# Nanobody design against a Streptomyces 5-carboxymethyl-2-hydroxymuconate delta isomerase

The target was 5-carboxymethyl-2-hydroxymuconate delta isomerase from Streptomyces, possibly a single domain of it. The site lay across two helices and the adjoining loops, where a largely nonpolar patch was bordered by charged side chains.

Target sequence: MPHITVDCTAQVRDRLTRRAFTERLNALVVGAVDSAGTCKIFLRAATETFVVGGSGGGAFVHVDIGLLAGRTEEQKGRLSEAVLSLLDELLGADGGGEPVLSVEVRDLAPSYRLSRGGRRMSLPVPAGAVG

Starting nanobody (VHH): EVQLVESGGGLVQPGGSLRLSCAASDYTSSNNLMGWYRQAPGKGREFVAAISSGGTPVYADSVKGRFTISRDNSKNTVYLQMNSLRAEDTAVYYCAAFDFGPDPRWYWGQGTQVTVSS

Modelled complex:
Amino acid sequence: MPHITVDCTAQVRDRLTRRAFTERLNALVVGAVDSAGTCKIFLRAATETFVVGGSGGGAFVHVDIGLLAGRTEEQKGRLSEAVLSLLDELLGADGGGEPVLSVEVRDLAPSYRLSRGGRRMSLPVPAGAVG
Amino acid sequence: EVQLVESGGGLVQPGGSLRLSCAASDYTSSNNLMGWYRQAPGKGREFVAAISSGGTPVYADSVKGRFTISRDNSKNTVYLQMNSLRAEDTAVYYCAAFDFGPDPRWYWGQGTQVTVSS
Repeated sequence: MPHITVDCTAQVRDRLTRRAFTERLNALVVGAVDSAGTCKIFLRAATETFVVGGSGGGAFVHVDIGLLAGRTEEQKGRLSEAVLSLLDELLGADGGGEPVLSVEVRDLAPSYRLSRGGRRMSLPVPAGAVG
Repeated sequence: EVQLVESGGGLVQPGGSLRLSCAASDYTSSNNLMGWYRQAPGKGREFVAAISSGGTPVYADSVKGRFTISRDNSKNTVYLQMNSLRAEDTAVYYCAAFDFGPDPRWYWGQGTQVTVSS
């Protein structure tokens, strides 16, 4: 199950939620990883933020996407670009300033464990894993 | 450049059904996301459903159980079967696709009108 955190300013969070950002992000990530299921998405808004040296009002969004290992750096980079495109669509066209947008896709550590409904879930061995 | 052509919109009574189709030109990679978005007058564009190239569907909560998305990869075509239509489903429905190729970007169709009215 992808583990996704979104850090942003409160005004940006409100704009994103009015435009169904979390549903669209979920669809995009499920599409990119080509697996059944849903994402865990944590949408977190900071009350005070600073973007040093910026003239755009200090707004930002950072998206961190944790996936089970097995994808190439190129595949993860393409997902990062897809999420940036979504953010540009939702935020950049409004003319209300230019928030700082960043996205990272990373592998979840081998220590990652998942429990659903009180049961430990068996995690698949990533394709191409050695050992 | 990927081009998307929608069809199947129209006028239908509440409780009725419609099937939308969207044909795409060739993608630059085999990994792509196809889906449907909708926009009612005076509202923002809303996610409806999407399906991965491997056939994994995702639905907005508002349409689960009523709409079914499917795709035919040999025709680069995505379908949206809409059942039990309601007045709030009235919107312009846009086909959208994301090509995960070397130049990853979104592509949009021109939209097809769906009107649910008694």

Numbering is sequential along each chain and follows no antibody scheme. All structures and outcomes here were computed predictions, not measurements, and real binding may differ.

In the starting design, CDR1 touched target L28 in the first helix, and the framework met target E23, R24 and A27. CDR2 reached the target loop at D34 to A36, while CDR3 bridged to the second helix around target R78 and A82. Each mutant was compared with the reference, meaning the best design up to that point.

## 1. G54D

Binder G54, in CDR2, hydrogen-bonded through its backbone to target D34. Changing it to aspartate gave a much poorer predicted binder. The mutant could not be placed reliably on the target, so its contacts were unknown. A carboxylate beside D34 would probably be repelled, and the turn may also have needed the backbone freedom of glycine.

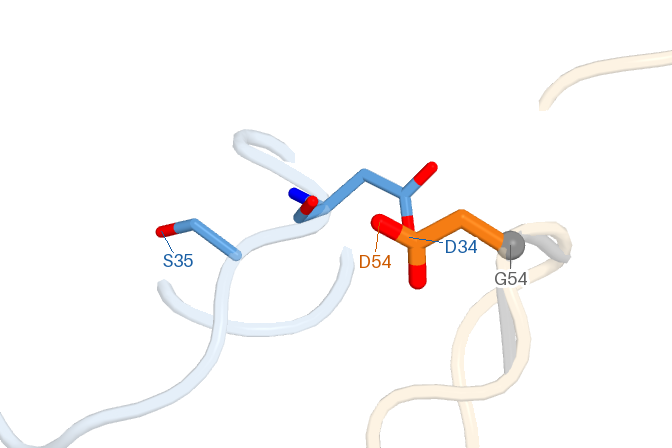
G54D laid onto the reference pose near target D34 and S35, with the old side chain in gray, the new one in orange and target residues in blue. The close-ups each come from a single predicted structure, whose polar contacts are dashed; a bond that most other predictions lack is treated as absent in the text.

## 2. L33H

Histidine replaced binder L33, a CDR1 residue that rested against target L28. The change was expected to reduce affinity sharply, and no dependable binding geometry emerged. A polar, rigid imidazole was plausibly a poor substitute in a contact between two leucines.

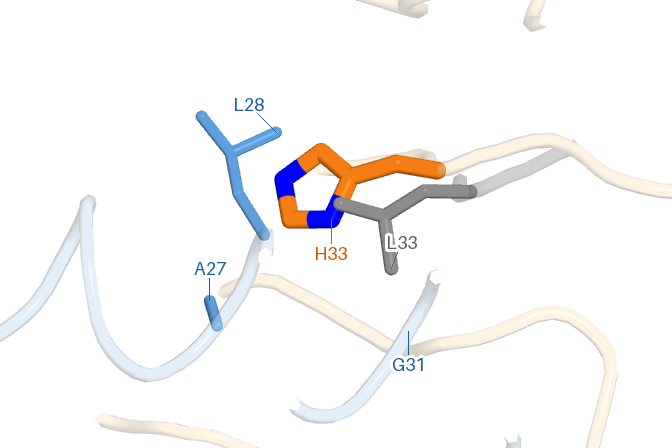
L33H beside target A27, L28 and G31.

## 3. L33M

The same binder leucine, in contact with target L28, was changed to methionine. This mutant was a poorer predicted binder, although the loss was smaller than with histidine. Its placement was uncertain. Staying nonpolar may have limited the damage, while the flexible, unbranched chain may have fitted less snugly than leucine.

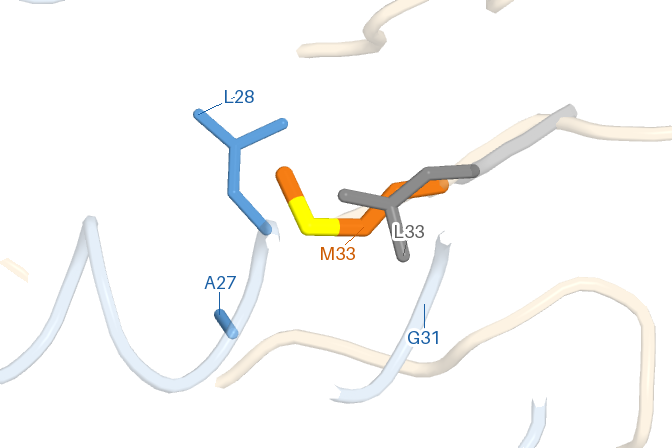
L33M with target A27, L28 and G31.

## 4. F100W

In CDR3, binder F100 lay against target G31 and A32, and its backbone hydrogen-bonded to target R78. Tryptophan here was expected to reduce affinity. The modelled complex was too uncertain to assign new contacts. Glycine and alanine let a ring approach a helix closely, and the larger indole may have exceeded the space available.

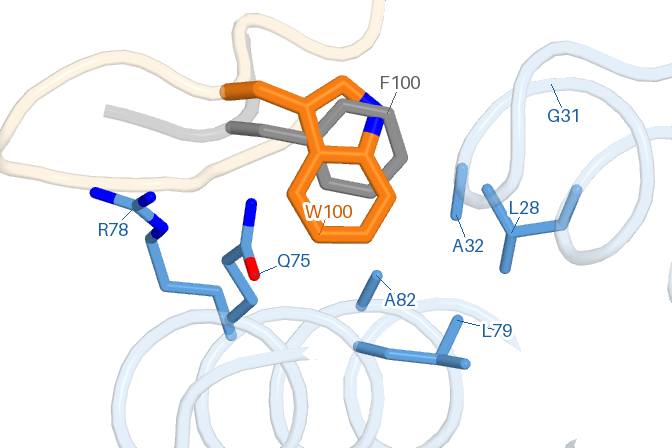
F100W among target L28, G31, A32, R78 and A82.

## 5. L33Y

Tyrosine took the place of binder L33, the partner of target L28. The result was a far poorer predicted binder with no well-defined position on the target. As with histidine, a flat ring bearing a polar group seemed ill suited to a space occupied by an aliphatic side chain.

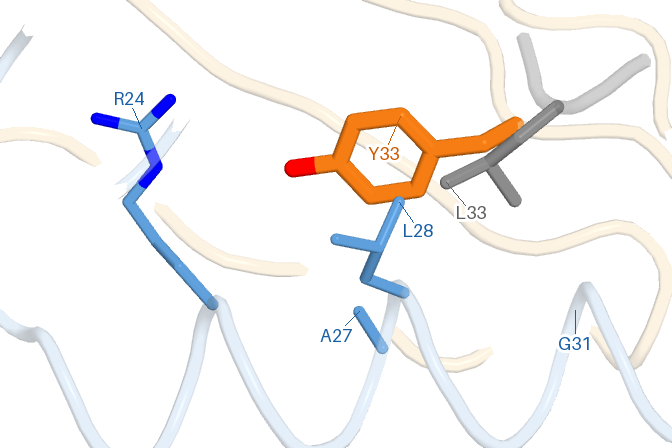
L33Y near target R24, A27, L28 and G31.

## 6. W106N

Binder W106, in CDR3, contacted target L28 and S85 and was changed to asparagine. A reduction in affinity was expected, and the prediction did not settle on a trustworthy complex. The small amide probably could not cover the surface that the indole had spanned between the helices.

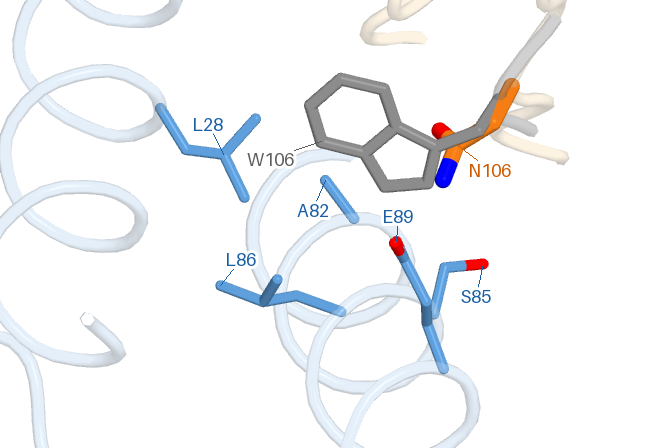
W106N superimposed on the reference pose, with target L28, A82, S85, L86 and E89.

## 7. L33R

This mutant put arginine at binder position 33, where leucine had met target L28. It was a much poorer predicted binder, and its binding mode was unresolved. Burying a long, charged side chain on a nonpolar surface would likely be costly. That reading fitted the other changes here, since nonpolar methionine had lost less than histidine, tyrosine or arginine.

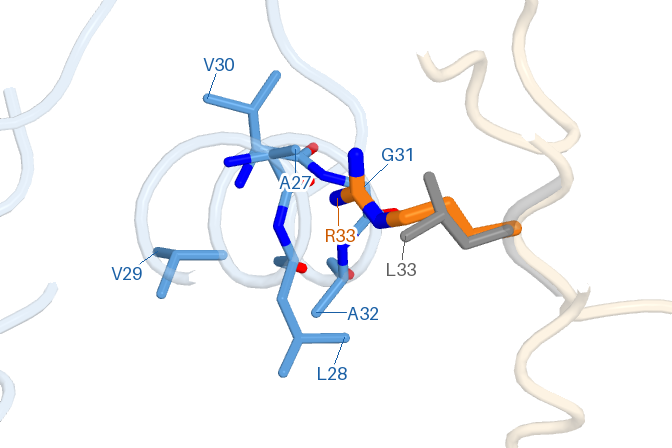
L33R laid onto the reference pose along target A27 to A32.

## 8. V58I/P104H

Binder V58 in CDR2 touched target A27 and V30, while binder P104 in CDR3 leaned on target E81. Changing them to isoleucine and histidine, respectively, was expected to reduce affinity. No reliable contacts could be read from the mutant. Either larger side chain might have crowded the interface, but their effects could not be separated.

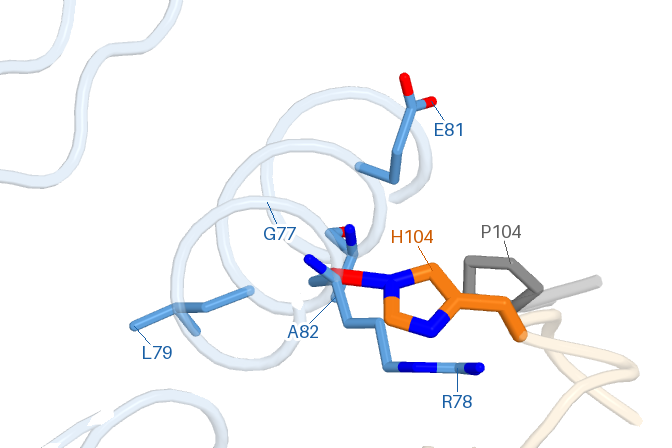
The P104H change beside target G77 to A82.

## 9. P104N

Binder P104, which lay against target E81, was changed on its own to asparagine. The mutant was a much better predicted binder and replaced the starting design as the reference.

N104 rested against target R78 and hydrogen-bonded to its backbone. Elsewhere, binder L33 gained contact with target G31, and binder W106 drew away from target L28. Unlike proline, asparagine can donate hydrogen bonds and leaves the backbone more freedom, which may have let CDR3 anchor to the second helix. Histidine can also donate, but it was bulkier and had been tried only alongside V58I.

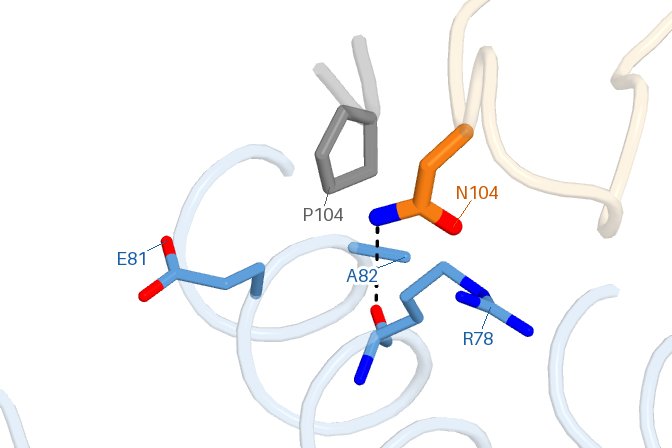
P104N with target R78, E81 and A82.

## 10. S53L

Leucine replaced binder S53, a CDR2 residue that only grazed target D34. The change was expected to enhance affinity, and it was carried forward with P104N.

L53 was still only marginally in contact with D34, so its own contacts did not explain the gain. Farther away, binder N31 gained a hydrogen bond to the backbone of target G31, and binder P102 came to rest on target R78. The leucine may have acted indirectly, by altering how the loops sat.

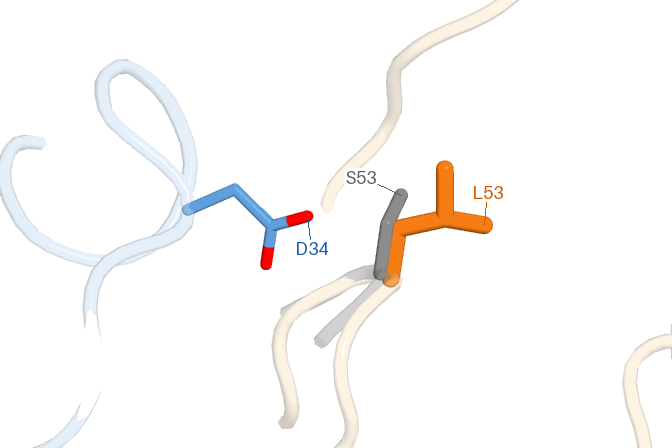
S53L next to target D34.

## 11. N104S/W106F

Binder N104 contacted target R78 and bonded to its backbone, whereas binder W106 by now just brushed target L28. With serine and phenylalanine in their places, the mutant was a poorer predicted binder.

S104 made a hydrogen bond from its own backbone to target S85, and F106 settled against target L28, S85 and L86. Contacts also shifted elsewhere: binder T56 gained a hydrogen bond to target D34, while binder N31 lost its bond to the backbone of target A32. The new contacts may not have made up for losing the hold on R78, although neither change was tested alone.

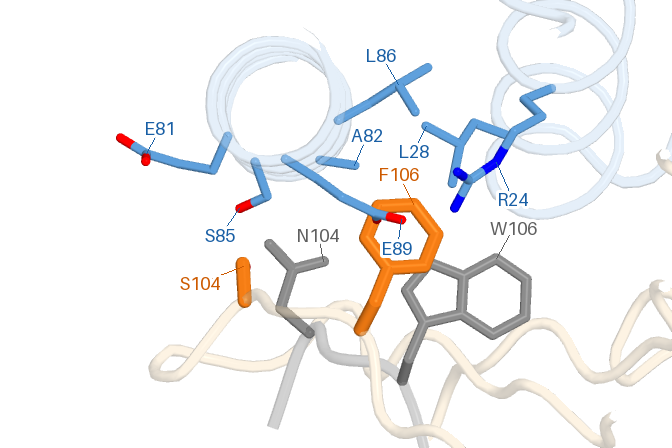
N104S/W106F with target L28, E81, A82, S85 and L86.

## 12. F100I/G101W

Binder F100, which covered target G31 and A32, became isoleucine, and binder G101, in slight contact with target R78, became tryptophan. Together the changes were expected to reduce affinity greatly. No credible bound arrangement was found. Loss of the flat ring, added bulk at the glycine, or both could have disrupted the fit of CDR3.

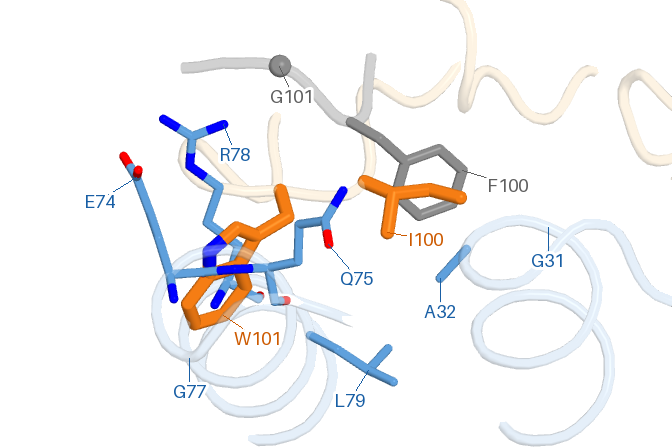
F100I/G101W overlaid on the reference pose near target G31, A32, Q75 and R78.

## 13. N31T/N104P

Binder N31 hydrogen-bonded to the backbone of target G31 and A32, and binder N104 to that of target R78. The first was changed to threonine and the second back to proline. This pair made a far poorer predicted binder.

T31 had no consistent contact with the target, P104 only skimmed R78, and binder P102 lost its contact with R78. The earlier single change P104N suggested that restoring proline accounted for much of the loss. The missing N31 bonds may have added to it, but their share was unknown.

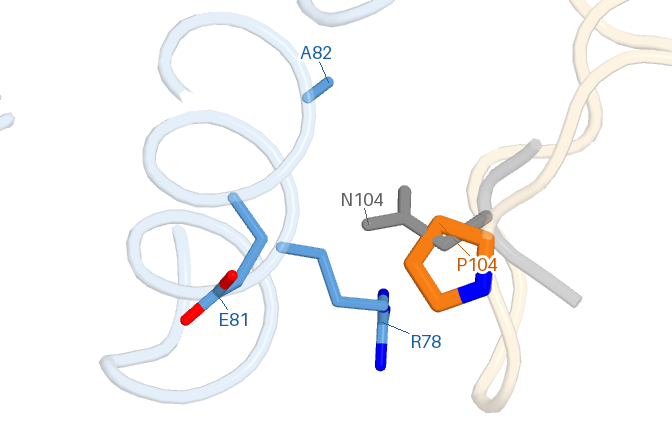
The N104P change beside target R78, E81 and A82.

## 14. Y59L

Binder Y59, in CDR2, made only glancing contact with target E23. Changing it to leucine left predicted affinity about the same, and the reference was kept. L59 made no persistent target contact, consistent with a peripheral position where the tyrosine ring had contributed little.

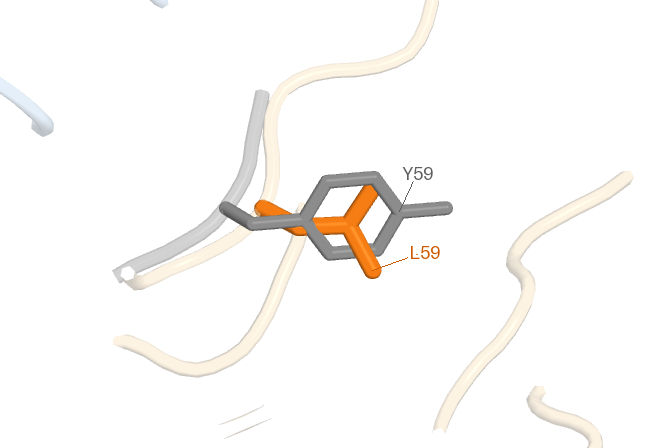
Y59L, with no target residue close enough to be drawn.

## 15. G101T

Threonine replaced binder G101, which lightly touched target R78. A large drop in affinity was expected.

T101 pressed more fully against R78, and the backbone of binder F100 bonded to that arginine. However, binder P102 lost contact with R78, and hydrogen bonds disappeared between binder N31 and the backbone of target G31 and between binder Y37 and target R24. A branched side chain may have reshaped the loop and shifted the whole nanobody, gaining a local contact at the expense of others.

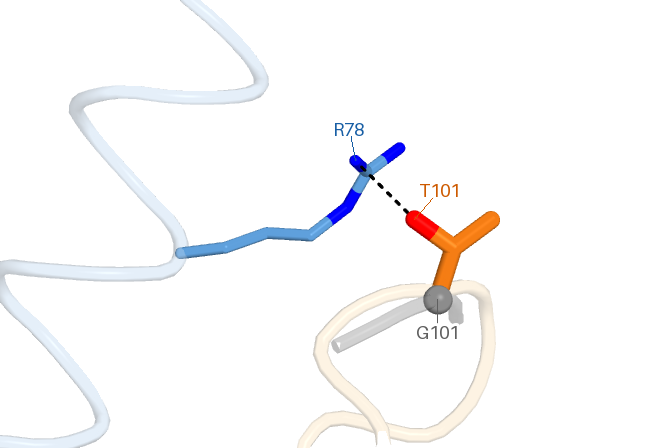
G101T beside target R78.

## 16. V58T/Y59H

Binder V58 now sat against target E23, N26 and A27, and binder Y59 was at the fringe of target E23. Threonine at 58 and histidine at 59 produced a better predicted binder, which became the reference.

T58 kept the contacts with E23 and A27 and formed a hydrogen bond to target N26. H59 remained marginal, and binder L33 lost contact with target G31. Threonine resembles valine in shape but offers a hydroxyl to the nearby amide, which made it a plausible source of the gain. Neither change was isolated, so H59 may also have contributed.

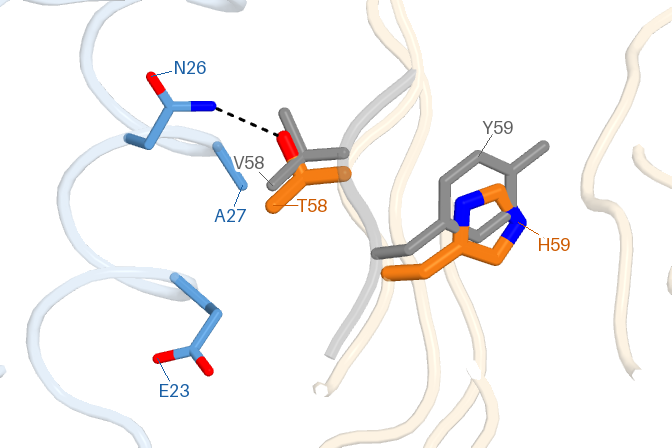
V58T/Y59H with target E23, N26 and A27.

## 17. N31Q/F100H

Binder N31 bonded to the backbone of target G31 and A32, and binder F100 lay over the same residues. Changing them to glutamine and histidine was expected to reduce affinity markedly, and the mutant could not be positioned with confidence. The longer amide may have overshot its backbone partners, or the more polar ring may have suited the patch poorly. The two explanations could not be told apart.

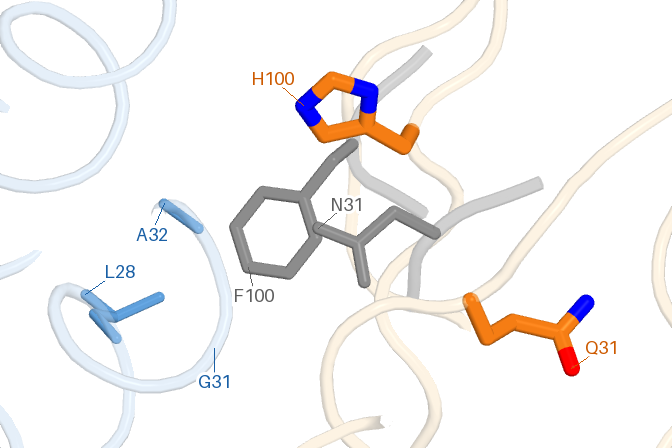
N31Q/F100H laid onto the reference pose near target L28, G31 and A32.

## The final design

The best design was mutant 16, which carried S53L/V58T/Y59H/P104N. It was a much better predicted binder than the starting nanobody, and its interface was modelled with confidence.

Final sequence: EVQLVESGGGLVQPGGSLRLSCAASDYTSSNNLMGWYRQAPGKGREFVAAISLGGTPTHADSVKGRFTISRDNSKNTVYLQMNSLRAEDTAVYYCAAFDFGPDNRWYWGQGTQVTVSS

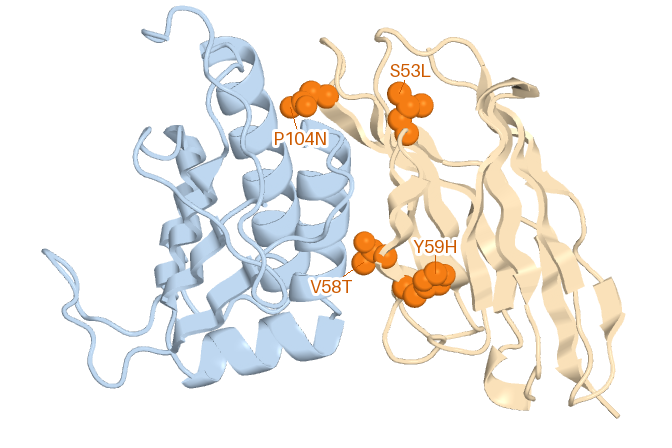
The whole final complex, with the target in pale blue, the binder in pale orange and side chains that differ from the start as orange spheres.

## What this target wants from a binder

The predictions favored a closely fitted nonpolar centre. Binder L33 lay on target A27 and L28, binder F100 on target G31 and A32, and binder F98, which was never varied, on target L28 and A82. Leucine was preferred to every alternative tried at 33, phenylalanine to tryptophan at 100, and tryptophan to asparagine at 106.

Around that centre, they favored short, neutral side chains able to form hydrogen bonds. The clearest case was binder N104, bonded to the backbone of target R78. Binder N31, at the backbone of target G31 and A32, and binder T58, at target N26, were supported only by paired changes. Leucine was favored over serine at binder 53 for unclear reasons, and position 59 appeared tolerant. Binder Y37 and F47 near target R24, and S52 and T56 near target V30, also carried contacts but went untested.

The predictions argued against polar, charged or aromatic side chains at binder 33, an acid at 54 beside target D34, and proline at 104. They also favored keeping glycine at binder 101, where even a side chain that added target contact gave a much poorer predicted binder.